# Substitutions in a minibinder against a Rhabditida leucine-rich repeat protein

The target was a leucine-rich repeat-containing domain protein from Rhabditida.

Target sequence: MITECTPNLTHLALDVNHLSTTILQRYFSGGVKSQGSRLRSLKICRMRITYRILFAIARGARNLIDLETSQMLSVDDRFLAILGDNCRQLRCINLNGCRWVSDKGMAALARRCPLREVRIRGTACTDKSIYTLAQFCPDLEWISYADYSGNTLNITIH

Starting binder sequence: SNETQNWLMKELMMLWYDRLEGWLAGNPKYKVTQDTLDWVKIVLEAVKDSDNPEVKKEYKKLKKIKKKAKKVFAA

All structures and effects reported here were computational predictions, not measurements.

## Candidate 1: L8Y and R19H

The L8Y and R19H substitutions compromised predicted affinity relative to the starting design, the first parent. In the parent's first helix, L8 lay against target A134, L140, I155 and I157, while R19 formed a salt bridge with target D127 and a hydrogen bond with Y145. The candidate could not be placed reliably, so crowding by tyrosine and loss of the positive charge remained possible explanations only.

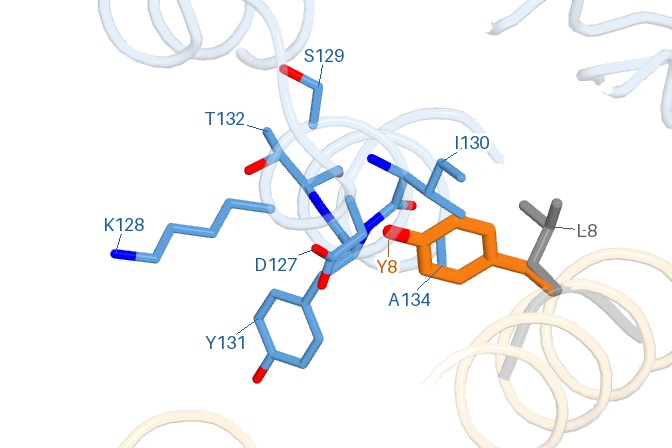
L8Y overlaid on the parent's pose, with the old side chain in gray, the new one in orange and target residues, including I130, Y131 and A134, in blue. Each close-up shows one of several predicted models, with close polar atoms joined by dashes; the description keeps to bonds found in a majority of the models.

## Candidate 2: T4I

Incorporating T4I reduced predicted affinity. Binder T4, early in the first helix, had touched target P138 and I157 and hydrogen-bonded to the P138 backbone. Isoleucine keeps threonine's branching but lacks its hydroxyl, so losing this bond was a plausible cause, although the new binding geometry was uncertain.

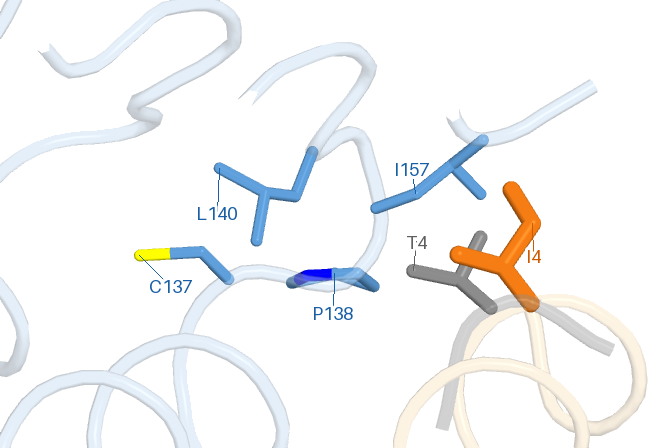
T4I beside target C137, P138, L140 and I157.

## Candidate 3: L8W and W39R

The computed effect of L8W with W39R on binding was detrimental. In the binder's second helix, W39 had hydrogen-bonded to target D127 and rested against K128 and Y131. Arginine may have been repelled by target K128, or tryptophan may have overfilled the space around binder position 8; no dependable complex emerged to distinguish these possibilities.

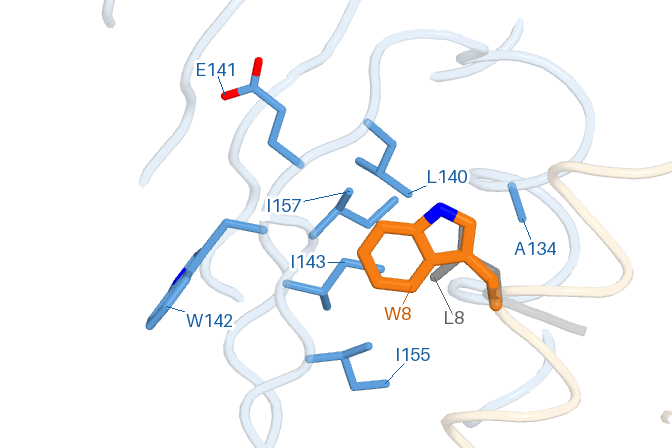
L8W with target residues including A134, L140, I155 and I157.

## Candidate 4: L8S and A46L

Following L8S and A46L, the binder was expected to hold the target less tightly. Small, polar serine could hardly replace the hydrophobic contacts of binder L8, while leucine added bulk where A46, in the second helix, had met target Y131. With the binding mode unresolved, neither substitution could be blamed alone.

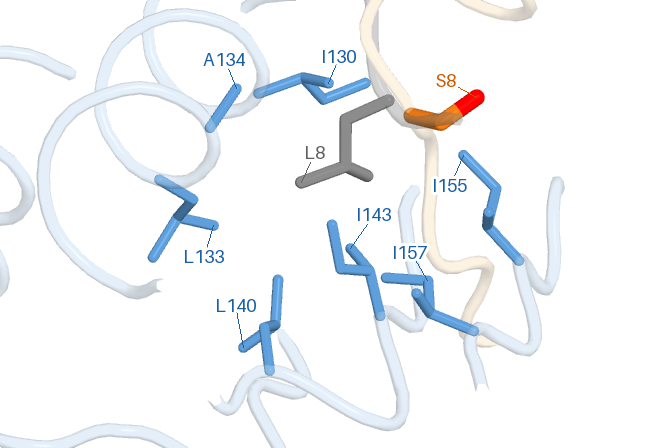
L8S superimposed on the parent's pose, near target I130, A134, L140 and I157.

## Candidate 5: R19H and A46I

The R19H and A46I substitutions weakened modelled affinity. Histidine is shorter than arginine and mostly neutral, making it a poor salt-bridge partner for target D127, and isoleucine may have crowded target Y131. Both inferences rested on the parent's contacts, because the candidate's placement was unreliable.

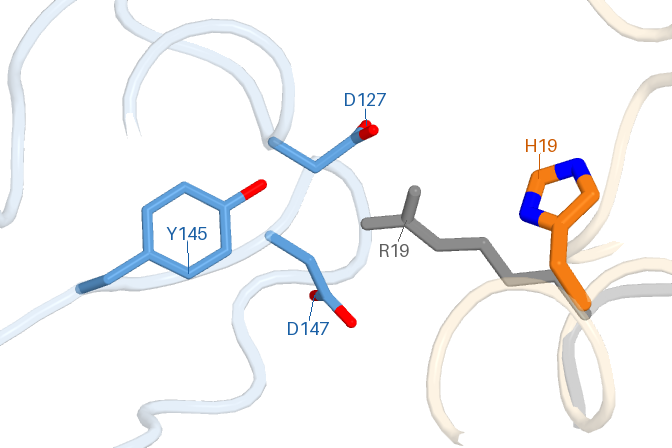
R19H laid over the parent's pose, beside target D127, Y145 and D147.

## Candidate 6: K29L and V43W

Incorporating K29L and V43W lowered predicted affinity. Binder K29, in a loop, had touched target S149, whereas V43, in the second helix, had made no consistent contact. The substitutions removed a charge and added a large ring, but without a credible pose the contacts did not explain the decline.

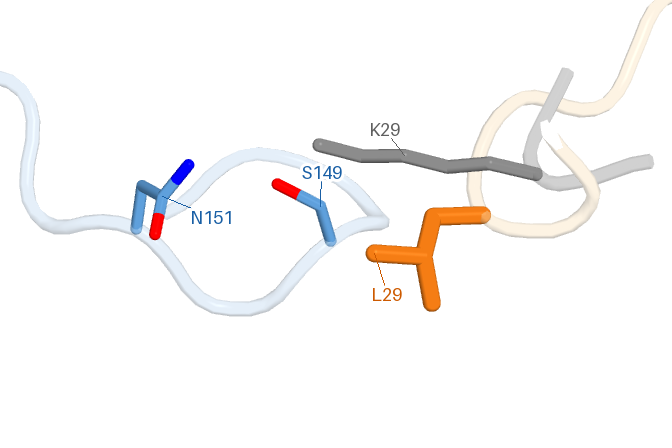
K29L with target S149 and N151.

## Candidate 7: L8F and R19Y

The predicted effect of L8F with R19Y on binding was unfavorable, and the starting design remained the parent. No convincing complex was obtained. Tyrosine could not reproduce the charge pairing of binder R19 with target D127, and a rigid phenyl ring may have fitted between target A134 and L140 less well than leucine.

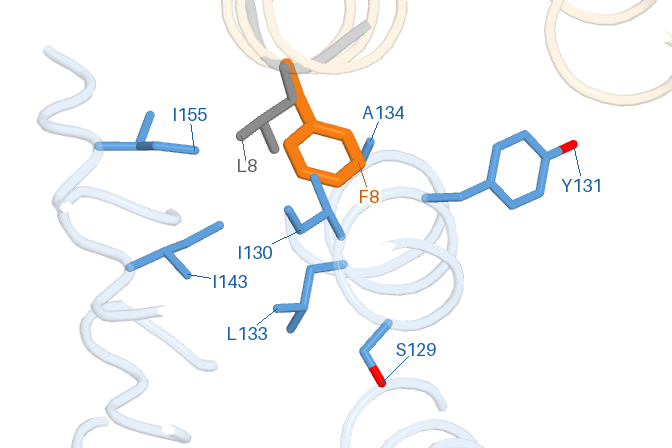
L8F overlaid on the parent's pose, near target I130, L133, A134 and I155.

## Candidate 8: Q5Y

Following Q5Y, the binder was predicted to bind more tightly, and this candidate became the parent. Binder Q5, in the first helix, had hydrogen-bonded to target Q135; tyrosine instead lay against target A134. Covering a small nonpolar side chain with a ring was probably worth more than a hydrogen bond for which water could compete.

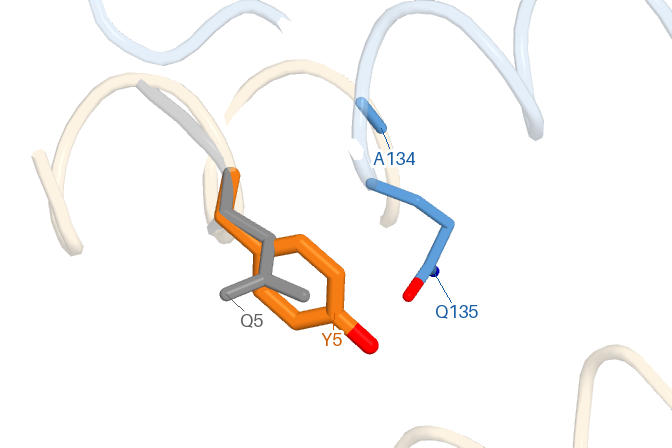
Q5Y beside target A134 and Q135.

## Candidate 9: E3R and W39F

The E3R and W39F substitutions boosted predicted affinity, and both were carried forward. Binder E3 had lacked a stable partner, but arginine reached the target's terminal H158 and hydrogen-bonded to its backbone. Binder F39 gave up tryptophan's hydrogen bond to target D127 while fitting against D127, K128 and Y131, suggesting that a plain aromatic ring sufficed. Binder W7 also shifted from target I155 toward T156 and H158. The gain could not be assigned to either substitution alone.

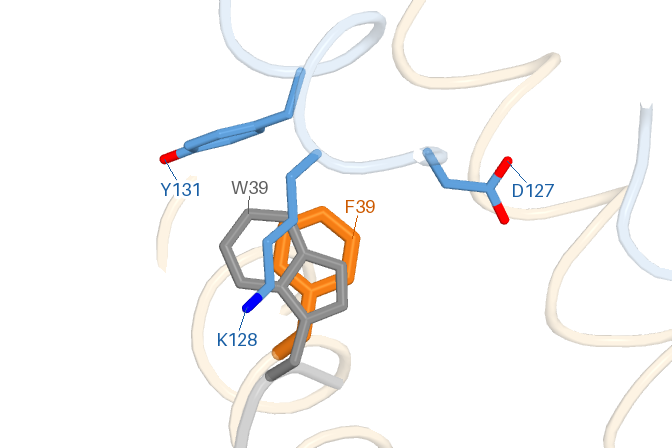
W39F with target D127, K128 and Y131.

## Candidate 10: W7V

Incorporating W7V raised computed affinity and produced the next parent. Valine retained the contact with target I157 but lost tryptophan's contact with H158 and its hydrogen bond to the T156 backbone. Meanwhile, binder L8 gained contact with target I143, and binder M9 with target A134. The smaller side chain may have let the first helix settle more closely on the hydrophobic surface.

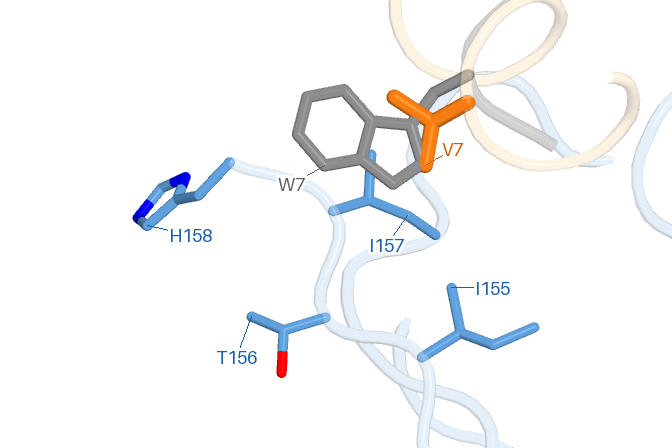
W7V alongside target I155, T156, I157 and H158.

## Candidate 11: A46L

The effect of A46L on predicted binding was strongly detrimental. Binder A46 had only grazed target Y131. Leucine pressed against that ring, but binder I42 lost its own contact with it, and binder L8 lost target I143. The added bulk apparently disturbed the surrounding fit, which may also have contributed to the results for candidates 4 and 5.

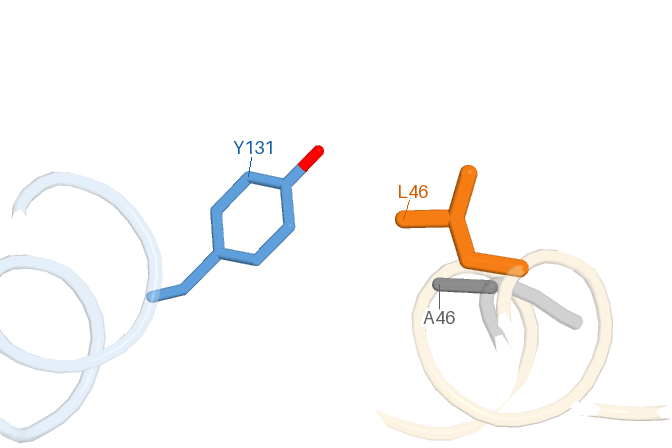
A46L next to target Y131.

## Candidate 12: W16L and R19K

Following W16L and R19K, tighter binding was predicted, and both first-helix substitutions were retained. Binder L16 lost tryptophan's hydrogen bond to target D127 and only brushed D127 and Y148. Binder K19 preserved the salt bridge to target D127 and the contact with Y148, though not arginine's hydrogen bond to Y145, and binder L15 also reached Y148. Slimmer side chains may have eased packing around the charge pair, but their separate contributions were unknown.

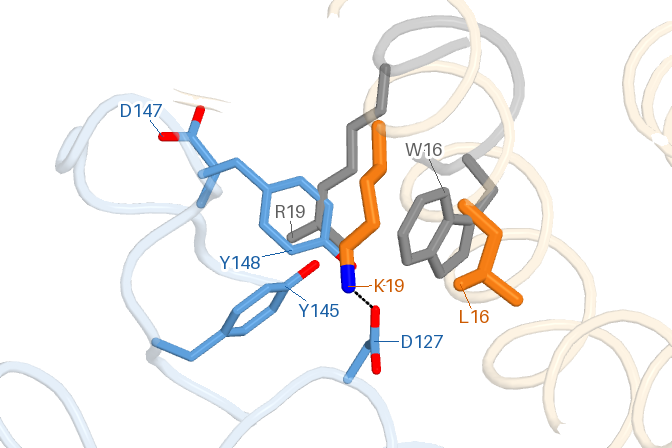
R19K and W16L with target D127, Y145, D147 and Y148.

## Candidate 13: K19V

The K19V substitution compromised modelled affinity. Valine still touched target Y148, but the salt bridge with D127 disappeared. This single change pointed to a need for a long, positively charged side chain at binder position 19, consistent with the poorer candidates that had carried histidine or tyrosine there.

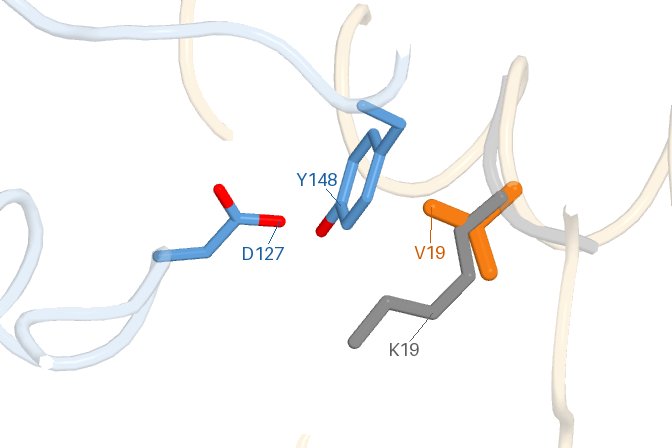
K19V beside target D127 and Y148.

## Candidate 14: Y5F and L15Q

Incorporating Y5F and L15Q left predicted affinity essentially unaltered, and the parent was kept. Binder F5 covered target A134 as tyrosine had, suggesting that the hydroxyl was dispensable. Binder L15 had rested on target Y145 and Y148, which glutamine only skimmed, while binder L8 gained target I155. Position 15 seemed tolerant, unless opposing effects cancelled.

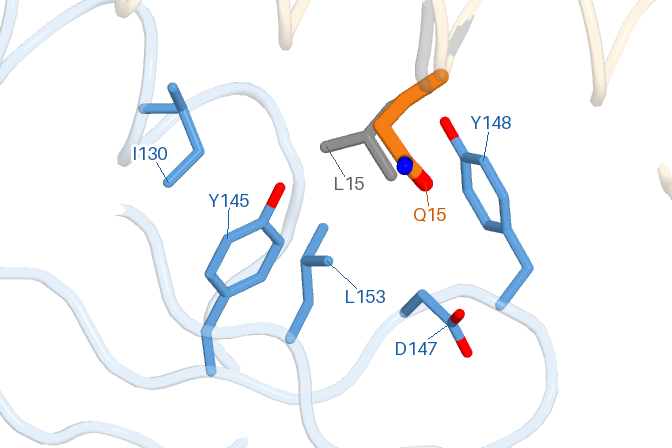
L15Q with target I130, Y145, D147, Y148 and L153.

## Candidate 15: T4I and V43L

The computed effect of T4I with V43L on binding was severely unfavorable. Binder I4 lost the hydrogen bond to target P138 and lay against D139, L140 and I157, while binder L8 parted from target I130 and L133. Binder L43 leaned on target Y131, which valine had scarcely reached. The lost bond was a likely contributor, given the result for T4I alone, and crowding at Y131 may have compounded it.

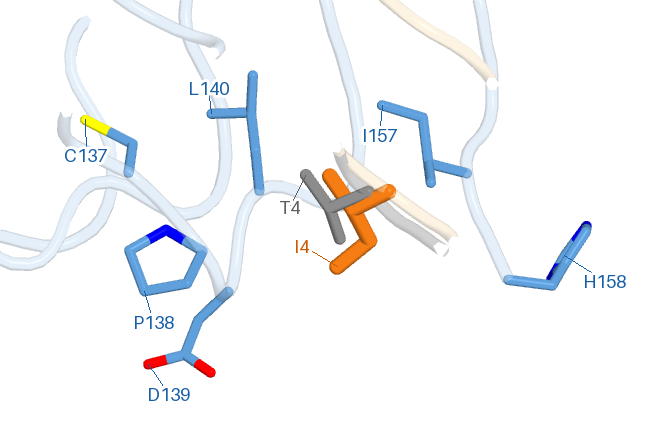
T4I near target P138, D139, L140 and I157.

## Candidate 16: F39Y and A46I

Following F39Y and A46I, the binder was expected to bind far less tightly. Of phenylalanine's target partners, tyrosine kept K128 but lost D127 and Y131. Binder I46 engaged Y131 while binder I42 lost it, and the salt bridge between binder D35 and target K128 broke. The resemblance to A46L implicated bulk at position 46, although the added hydroxyl could also have contributed.

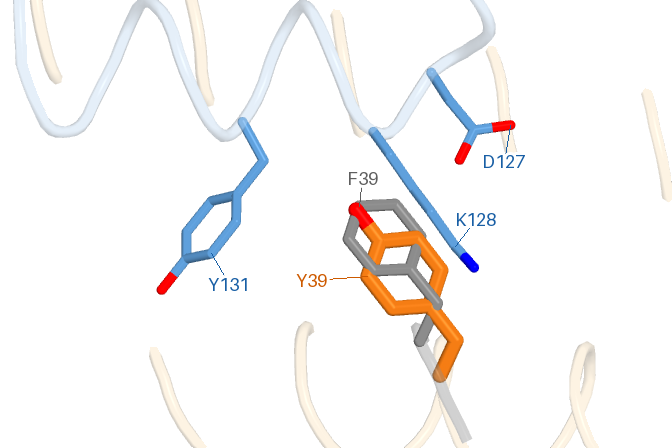
F39Y beside target D127, K128 and Y131.

## Candidate 17: Y30V

The Y30V substitution left predicted affinity about the same and was not carried forward. In the binder's loop, valine touched target Y148 just as tyrosine had, while binder L8 and L15 exchanged some contacts. The loop contact apparently did not require an aromatic ring.

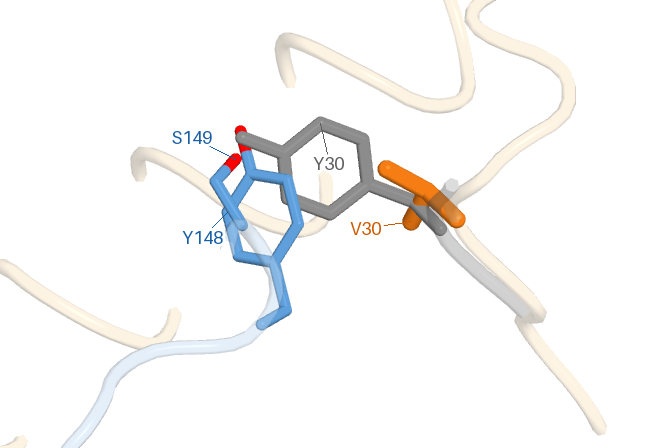
Y30V with target Y148 and S149.

## The final design and the target's preferences

Candidate 12 was the best overall, carrying E3R, Q5Y, W7V, W16L, R19K and W39F. Its interface was modelled with confidence, and its predicted binding was far better than that of the starting design.

Final binder sequence: SNRTYNVLMKELMMLLYDKLEGWLAGNPKYKVTQDTLDFVKIVLEAVKDSDNPEVKKEYKKLKKIKKKAKKVFAA

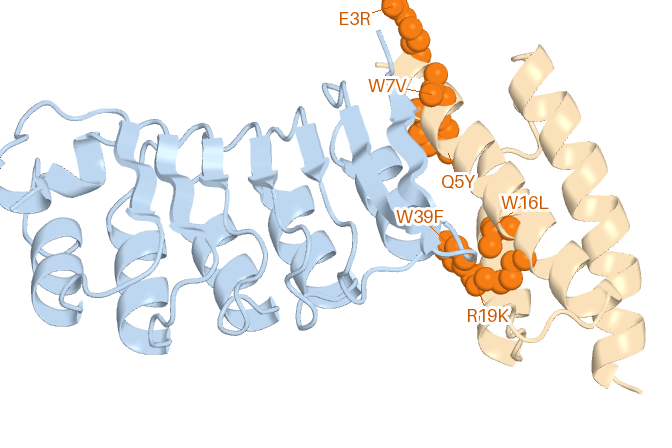
The final complex, with the target in pale blue, the binder in pale orange and side chains differing from the start as orange spheres.

The predictions favored a first helix with a closely fitting hydrophobic face. Binder L8 sat among target I130, L133, A134, L140 and I157, supported by binder M9 and L12, an aromatic ring at position 5 and compact valine at position 7. Polar anchors flanked this face: threonine at binder position 4 for the target P138 backbone, and a positive side chain at position 19 for target D127. Arginine at position 3 and leucine at position 16 were favored only as members of pairs. On the second helix, the preferred arrangement placed binder F39 and I42 against target Y131, paired binder D35 with target K128, and kept alanine at position 46.

Binder positions 15 and 30 appeared more permissive. The predictions argued against removing the hydroxyl at position 4, removing the charge at 19 or enlarging 46. Replacing L8, enlarging V43, or placing arginine or tyrosine at 39 also appeared unfavorable, although each was examined only alongside another substitution.